# Antibody mutations at the YtxJ interface

The target is the bacillithiol system redox-active protein YtxJ from Acidobacteriota.

Target sequence: MKAQFKEFYEVEKLEELFKASHNKPVVFFKHSMTCPISKNVLREIAEVDSEIWLMVVQDARKVSNAFAEKTGIKHESPQTVVIKDGKPIYNASHYDATASDVESVISEFEAVK

Starting antibody Fv, numbered sequentially along each chain: VH: EVQLVESGGGLVQPGGSLRLSCAASGLTFNYNPMRWVRQAPGKGLEWVSLILSSDYSVYADSVKGRFIISRHNSKNILYLQMNSLRAEDTAVYFCARLIPRLKKEVWGQGTAVTVSA VL: DIQLTQSPSFLSASVGDRVTITCRASQGISKYAAWYQQKPGRAPKLLIYAASNLGSGVPSRFSGSGSGTVFTLTISSLQPEDFATYYCQQHKKFPYTFGQGTKLEIK

The two are predicted to dock like this:
């Protein structure tokens, strides 16, 4: 597992992360603890060598809803979204997400290895 | 059953333009990545372009600035606008799509582009 | 760009033989290697993704292995329908480059 999962629960943090996305891509994952698909996709995404900001929908419903409103992306779980410059540049629901594509998207904006 | 059919290939002079289409059937609307891959006569495969969302696309250096990938989501059509064509762009162009849930890639049969004076 | 070099570029083998094709990347690609089969006049067919996972409908005689910079495709017992050109591709970093191909012919 290469990912550094970081949970968050507050809309203020979401705003900070969207602001930070102007500097480098920010990876979000919506997770459902009761969904077998979400567990399997989490395992796939765990191979991404990056911080991954985790919204566990059972515990973070307010921020998960705010994310959907802010991006215009229909809420689904699991859902993988990469934000750059305040905009979604990658969005995949359920098994459509692959660690390879997320790694590749992040790599487009690497300044230093 | 998922199918991809390319069209729009043909003969064009250097410096000309051509727009390729890739029509998808048997698919529900979604945002799966779609791509173009080309193969020059007697040569290997070359990745050309990928579209991840309607606003984000990536290109091989050899076509960057000349080719534009785009997608019409409601019509289920992928496009490749090819401008400032060169002889080295001569190839069969394939569109392709990964379907991760089915552990499958779907490829079209290709459309031929010939760039010749 | 990440360059992929396949070896051998050409291979002659008999039905029933075990065949191994190697793909070497110019830099680390983790497990993000795929293998394709292509017959003349046809589109490529996905065989292996993420180094070792079989694509849907791919016979179990095909297997893949490797990580980092070196990857192999193995066919455990060649069948008549396996004579084709084989390509590796990396999915680590754009552009998703292909190897130059390995043509497998009947001896």
């Amino acid at each position: 597992m290469k990912a550094q999962f970081k949970e968050f629960y507050e809309v203020e943090k979401l705003e900070e992360l969207f602001k930070a996305s102007h500097n480098k891509p920010v990876v979000f994952f919506k997770h459902s603890m009761t969904c077998p698909i979400s567990k399997n996709v989490l395992r796939e995404i765990a191979e991404v060598d990056s911080e991954i900001w985790l919204m566990v929908v059972q515990d973070a419903r307010k921020v998960s809803n705010a994310f959907a409103e802010k991006t215009g992306i229909k809420h689904e779980s699991p859902q993988t979204v990469v934000i750059k410059d305040g905009k979604p540049i990658y969005n995949a629901s359920h098994y459509d997400a692959t660690a390879s594509d997320v790694e590749s998207v992040i790599s487009e904006f690497e300044a230093v290895k | 059953e998922v199918q991809l059919v390319e069209s729009g290939g043909g003969l064009v002079q250097p410096g000309g333009s051509l727009r390729l289409s890739c029509a998808a059937s048997g698919l529900t609307f979604n945002y799966n990545p779609m791509r173009w891959v080309r193969q020059a006569p007697g040569k290997g495969l070359e990745w050309v372009s990928l579209i991840l969302s309607s606003d984000y696309s990536v290109y091989a250096d050899s076509v960057k600035g000349r080719f534009i990938i785009s997608r019409h989501n409601s019509k289920n059509i992928l496009y490749l606008q090819m401008n400032s064509l060169r002889a080295e762009d001569t190839a069969v162009y394939f569109c392709a799509r990964l379907i991760p849930r089915l552990k499958k890639e779907v490829w079209g049969q290709g459309t031929a582009v010939t760039v010749s004076a | 760009d990440i360059q992929l070099t396949q070896s051998p570029s050409f291979l002659s083998a008999s039905v029933g033989d075990r065949v191994t094709i190697t793909c070497r990347a110019s830099q680390g690609i983790s497990k993000y290697a795929a293998w394709y089969q292509q017959k003349p006049g046809r589109a490529p067919k996905l065989l292996i993704y993420a180094a070792s996972n079989l694509g849907s409908g791919v016979p179990s005689r095909f297997s893949g292995s490797g990580s980092g910079t070196v990857f192999t495709l193995t066919i455990s017992s060649l069948q008549p329908e396996d004579f084709a050109t084989y390509y590796c591709q990396q999915h680590k970093k754009f552009p998703y480059t292909f190897g130059q191909g390995t043509k497998l012919e009947i001896k």

All structures and binding effects here are computed predictions, with no experimental measurement behind them.

## Design 1

Q: What happens with light-chain Tyr32 to Leu plus light-chain Phe94 to Met?

A: Computed binding goes down sharply, so the starting design remains the incumbent, the best so far. Tyr32 in CDR-L1 and Phe94 in CDR-L3 rest on one target helix, the first against Ala99, Ser100 and Glu103, the second against Ser104, Val105 and Glu108. With both rings gone, no reliable pose emerges, and either loss could be responsible.

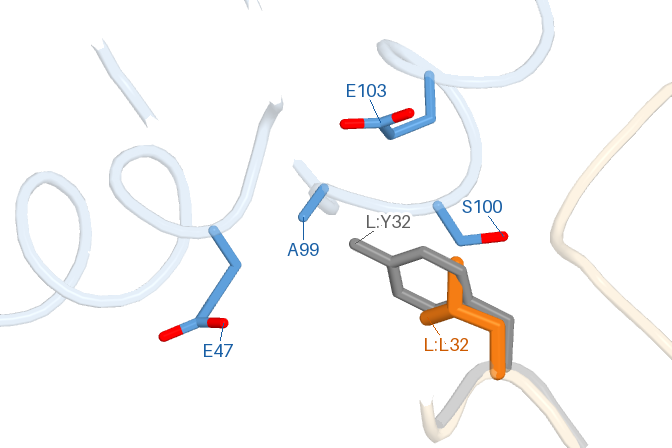
Light-chain Tyr32 to Leu overlaid on the earlier pose near Ala99, Ser100 and Glu103, with the old side chain gray, the new one orange and target residues blue. Only one of the repeated predictions is pictured each time, with dashes for its possible hydrogen bonds; a bond that most other predictions lack is treated as absent in the text.

## Design 2

Q: What does light-chain Tyr32 to Asn do alone?

A: Predicted affinity falls steeply, and the mutation is dropped. The antibody cannot be placed with confidence. Asparagine is polar but short, and probably cannot cover the start of the target helix as the ring does.

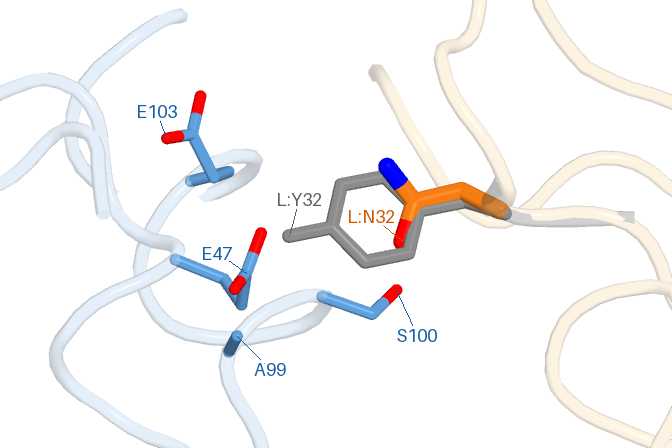
Light-chain Tyr32 to Asn overlaid on the earlier pose, beside target Ser100 and Glu103.

## Design 3

Q: How does heavy-chain Asn32 to Ser fare with light-chain Tyr32 to Ala?

A: The pair is predicted to impair binding severely and is discarded. In the incumbent, Asn32 in CDR-H1 hydrogen-bonds to target Asp96. The variant's pose is uncertain, and since removing the light-chain ring could be enough to explain that, serine's effect is unknown.

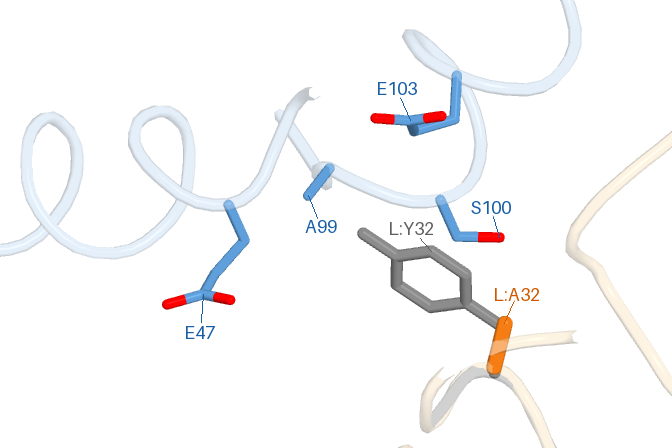
Light-chain Tyr32 to Ala overlaid on the earlier pose, near target Ala99 and Ser100.

## Design 4

Q: What comes of light-chain Phe94 to Tyr?

A: Predicted binding is greatly improved, and this design becomes the incumbent. The ring still lies against target Ser104 and Glu108, though no longer Val105. A hydroxyl may suit these polar neighbors, but it forms no evident hydrogen bond, so the contacts leave the size of the gain unexplained.

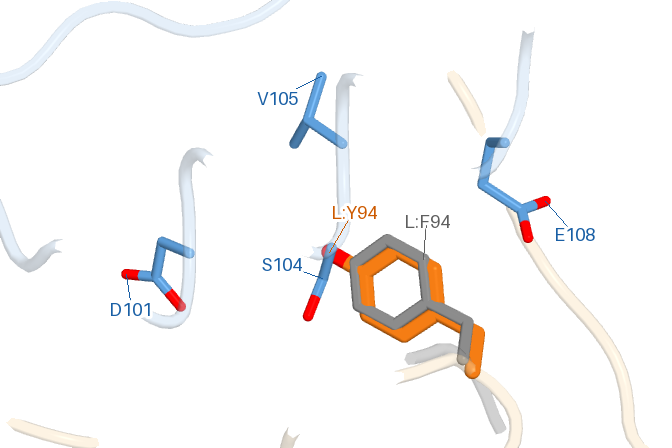
Light-chain Phe94 to Tyr, with target Ser104, Val105 and Glu108.

## Design 5

Q: What about light-chain Tyr94 to Glu?

A: Computed binding goes down a long way, so Tyr94 stays. No dependable pose is found. Glutamate likely gives up the ring's packing against the target's Ser104 and Glu108 while bringing a negative charge near the latter.

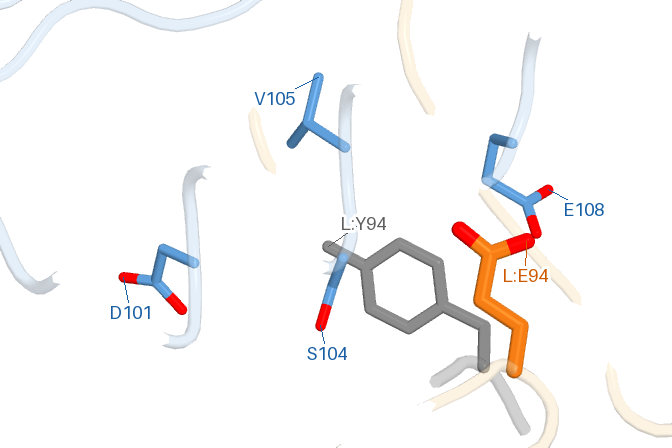
Light-chain Tyr94 to Glu overlaid on the earlier pose, near target Ser104 and Glu108.

## Design 6

Q: How does light-chain Tyr96 to Lys compare with the incumbent?

A: Predicted binding is essentially unchanged, and Tyr96 is retained. This CDR-L3 tyrosine both packs against and hydrogen-bonds to target Ser104, whereas lysine forms a salt bridge with target Asp101. The exchange appears roughly even.

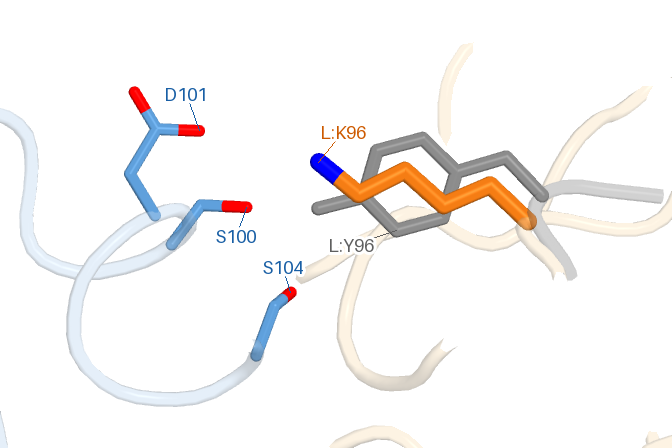
Light-chain Tyr96 to Lys, with target Asp101 and Ser104.

## Design 7

Q: What follows from light-chain Tyr32 to Val plus light-chain Tyr94 to Pro?

A: The combination is computed to be highly unfavorable and is set aside. It removes the rings that meet target Ser100 and, farther along the helix, Ser104 and Glu108, leaving no trustworthy pose. Proline may also distort CDR-L3, but the two effects cannot be separated.

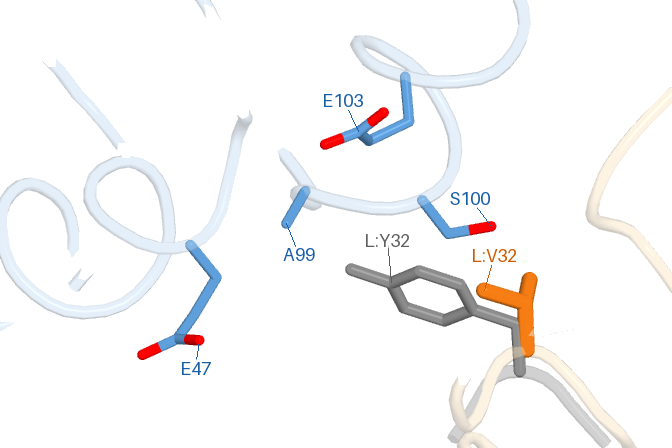
Light-chain Tyr32 to Val overlaid on the earlier pose, beside target Ser100 and Glu103.

## Design 8

Q: What is the effect of heavy-chain Pro100 to Tyr with light-chain His91 to Asn?

A: Predicted affinity falls markedly, and the incumbent stands. Pro100 in CDR-H3 nestles against the target loop at Asp96 and Thr98, while His91 in CDR-L3 hydrogen-bonds to target Ser100 through backbone and side chain. The variant has no reliable placement. Tyrosine might crowd the loop, or asparagine might miss the serine.

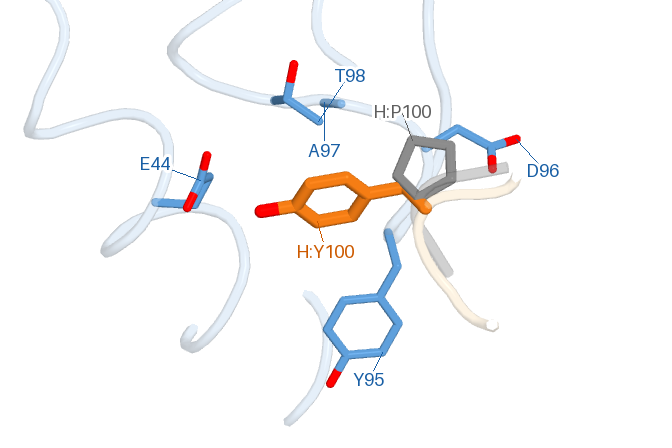
Heavy-chain Pro100 to Tyr overlaid on the earlier pose, near target Asp96 and Thr98.

## Design 9

Q: Where does light-chain Lys93 to Met lead?

A: Computed binding stays about level, so Lys93 is kept. This CDR-L3 lysine only grazes target Ser104, and methionine leans on target Ser107 instead. The position seems peripheral, with little depending on its charge.

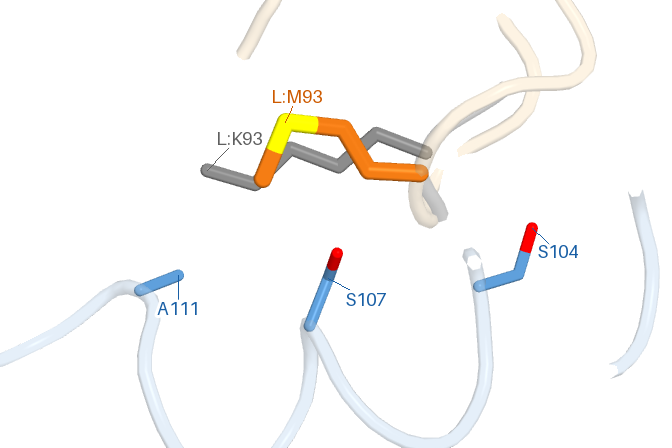
Light-chain Lys93 to Met, with target Ser104 and Ser107.

## Design 10

Q: What happens with heavy-chain Leu52 to Phe?

A: Predicted binding is much reduced, and leucine stays. Leu52 in CDR-H2 lightly brushes target Ile89 and Val105, where a strand meets the helix. Phenylalanine matches their hydrophobic character, yet the pose becomes uncertain, perhaps because a larger side chain has no room.

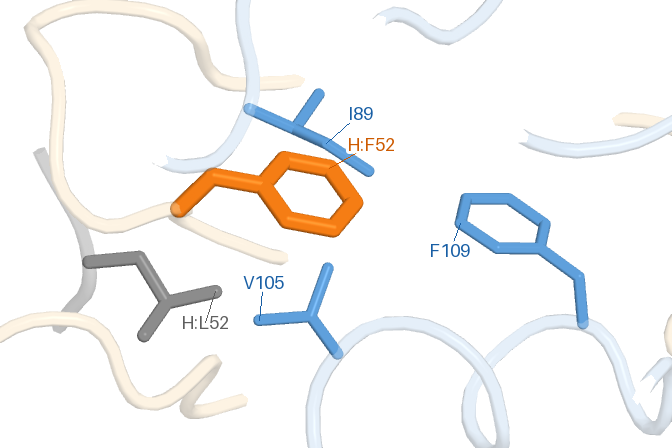
Heavy-chain Leu52 to Phe, with target Ile89, Val105 and Phe109.

## Design 11

Q: How do heavy-chain Tyr31 to Arg and heavy-chain Ser53 to Ile perform together?

A: They are predicted to impair binding heavily, and neither is kept. In the incumbent, Tyr31 in CDR-H1 rests on target Asn91, and Ser53 in CDR-H2 hydrogen-bonds to that residue's backbone. No convincing pose remains. Isoleucine has no hydroxyl to make the bond, though arginine may share the blame.

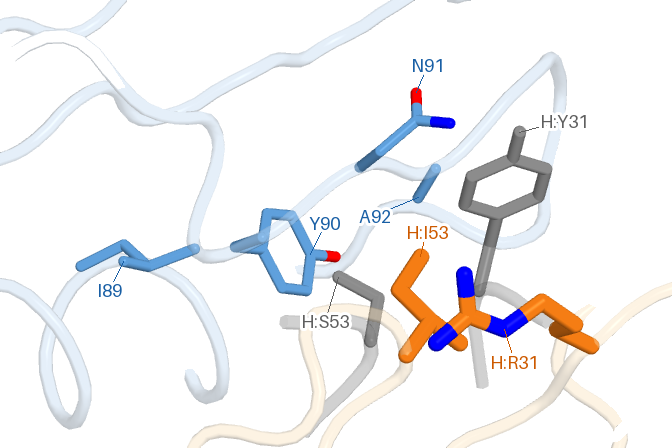
Heavy-chain Ser53 to Ile and Tyr31 to Arg overlaid on the earlier pose, along target Ile89 to Ala92.

## Design 12

Q: What about heavy-chain Ser53 to Thr plus heavy-chain Ser54 to Thr?

A: Computed binding goes down drastically, so both serines remain. Ser53 hydrogen-bonds to the target backbone at Asn91, and Ser54 does so at Ile89, which it also packs against. Threonine keeps the hydroxyl, but the pose is no longer dependable. Branching at one or both positions may obstruct this close approach to the strand.

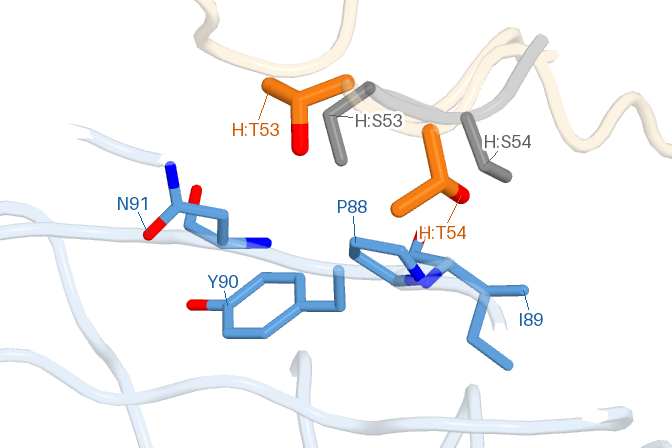
Heavy-chain Ser53 to Thr and Ser54 to Thr overlaid on the earlier pose, near target Ile89 and Asn91.

## Design 13

Q: What comes of heavy-chain Tyr31 to Phe with heavy-chain Leu98 to Lys?

A: Predicted affinity rises, and both mutations enter the incumbent. Where Tyr31 packs against target Asn91, phenylalanine only skims Asn91, Ala92 and Asp96. Leu98 in CDR-H3 has no persistent target contact, but lysine forms a salt bridge with target Asp101. That charge pairing is a plausible source of the gain, although neither mutation is tested alone.

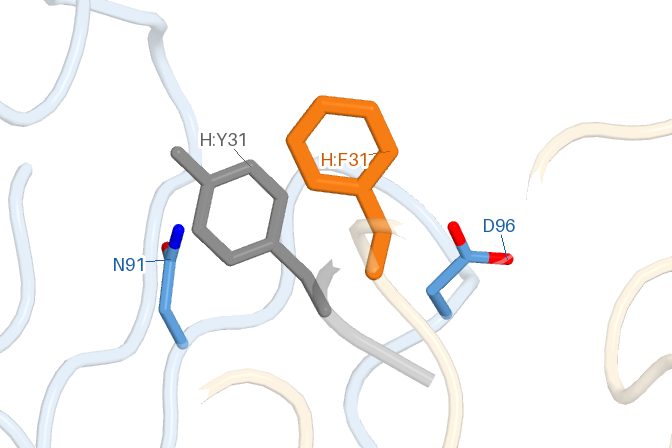
Heavy-chain Tyr31 to Phe, with target Asn91 and Asp96.

## Design 14

Q: What does heavy-chain Tyr56 to Phe do?

A: Predicted binding is reduced, so Tyr56 stays. This CDR-H2 tyrosine hydrogen-bonds to target Glu108 and lies against Phe109. Phenylalanine loses the bond while packing against target Ile89, Val105, Glu108 and Phe109, and heavy-chain Val58 also reaches Glu108.

Elsewhere, heavy-chain Asn32 and Leu52 lose their packing with target Asp96 and Val105, respectively, and heavy-chain Ser53 loses its bond to the Asn91 backbone. The hydroxyl may therefore help position the heavy chain, a role that extra packing does not replace.

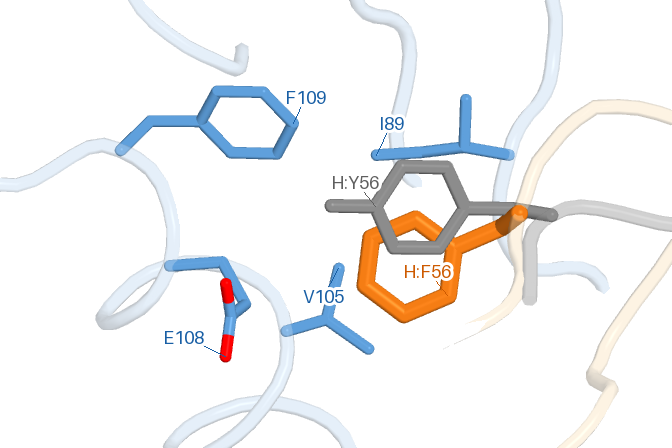
Heavy-chain Tyr56 to Phe, with target Ile89, Val105, Glu108 and Phe109.

## Design 15

Q: How does heavy-chain Leu52 to Arg fare?

A: It is computed to be strongly unfavorable and is not adopted. Leucine now packs against target Val105, whereas arginine yields no credible pose. As with phenylalanine, size may be the problem, here compounded by a charge in hydrophobic surroundings.

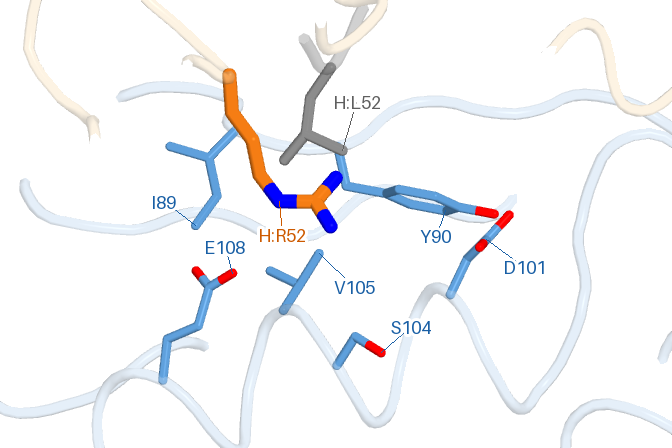
Heavy-chain Leu52 to Arg overlaid on the earlier pose, near target Ile89 and Val105.

## Design 16

Q: What follows from heavy-chain Phe31 to Gly plus light-chain Gly55 to Ala?

A: Computed binding goes up, making this the incumbent. Like phenylalanine, Gly31 only brushes target Asn91, Ala92 and Asp96, now with Tyr90 as well. Light-chain position 55, in CDR-L2, has no lasting target contact before or after.

Heavy-chain Asn32 gains a hydrogen bond to the target's Asp96 backbone and heavy-chain Lys98 gains one to Thr98, while light-chain Lys92 loses its salt bridge with target Glu103. Glycine may let CDR-H1 settle differently, but the gain cannot be assigned to either mutation.

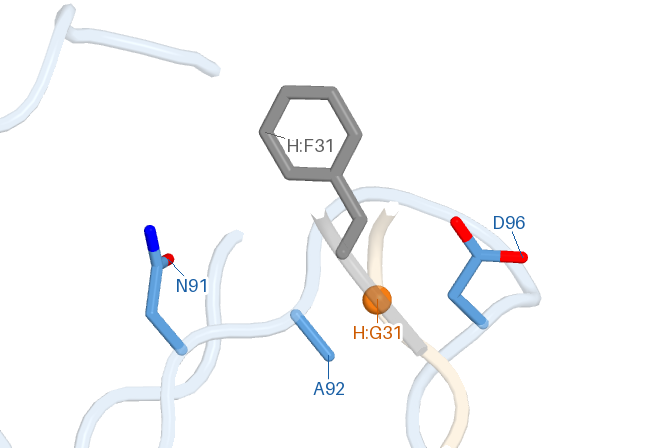
Heavy-chain Phe31 to Gly, with target Asn91, Ala92 and Asp96.

## Design 17

Q: What is the effect of heavy-chain Ser54 to Arg with light-chain Tyr32 to Val?

A: Predicted affinity falls substantially, and the incumbent holds. The antibody adopts a different pose. Arg54 has no stable contact to replace serine's bond and packing at target Ile89. Val32 merely grazes target Phe109 and Glu110, whereas tyrosine sits on Ser100 and Glu103. Either change could have dislodged the antibody.

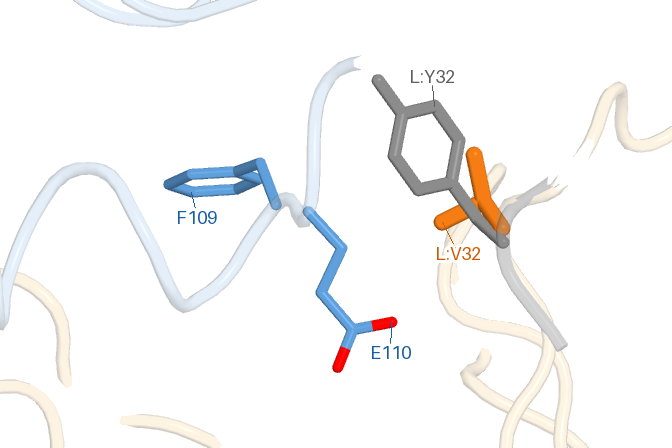
Light-chain Tyr32 to Val with the old binder overlaid on the new pose, near target Phe109 and Glu110.

## The resulting antibody

Design 16 is the best overall, carrying light-chain Phe94 to Tyr and Gly55 to Ala, plus heavy-chain Tyr31 to Gly and Leu98 to Lys. Its predicted binding is greatly improved over the start, and its interface is modelled with confidence.

Final sequence: VH: EVQLVESGGGLVQPGGSLRLSCAASGLTFNGNPMRWVRQAPGKGLEWVSLILSSDYSVYADSVKGRFIISRHNSKNILYLQMNSLRAEDTAVYFCARKIPRLKKEVWGQGTAVTVSA VL: DIQLTQSPSFLSASVGDRVTITCRASQGISKYAAWYQQKPGRAPKLLIYAASNLASGVPSRFSGSGSGTVFTLTISSLQPEDFATYYCQQHKKYPYTFGQGTKLEIK

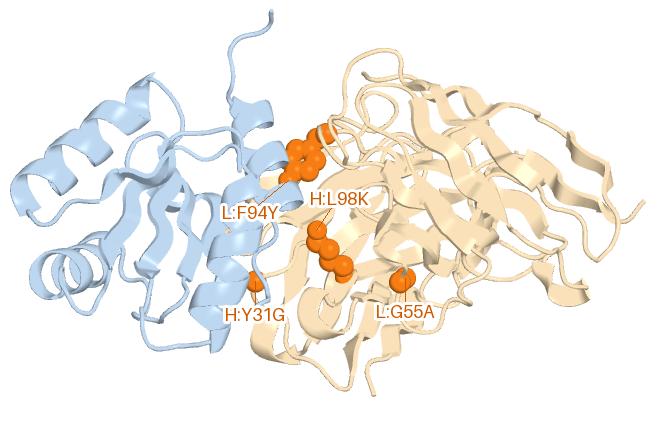
The whole final complex, with the target pale blue, the antibody pale orange and side chains that differ from the start as orange spheres.

## What YtxJ wants from a binder

Along the target helix from Ala99 to Phe109, the predictions favor tyrosines. Light-chain Tyr32 covers Ser100 and Glu103, light-chain Tyr94 covers Ser104 and Glu108, and heavy-chain Tyr56 bonds to Glu108 beside Phe109. Tyrosine outperforms phenylalanine at the latter two positions. Light-chain His91, Lys92 and Tyr96 add hydrogen bonds to the helix's serines.

A positive charge appears welcome near target Asp101: heavy-chain Lys98 belongs to a favorable pair of mutations, and lysine at light-chain 96 breaks even. Against the target strand at Ile89 and Asn91, the predictions favor small hydroxyl side chains, heavy-chain Ser53 and Ser54, with the moderately sized, hydrophobic Leu52 beside Val105. Heavy-chain Asn32, Pro100 and Arg101 meet the target loop from Tyr95 to Thr98, while heavy-chain 31 needs no ring.

The predictions argue against removing the ring at light-chain 32, placing an acid at light-chain 94 or enlarging heavy-chain 52. Bulkier replacements for the heavy-chain serines also look unfavorable, though they are tested only in paired mutations.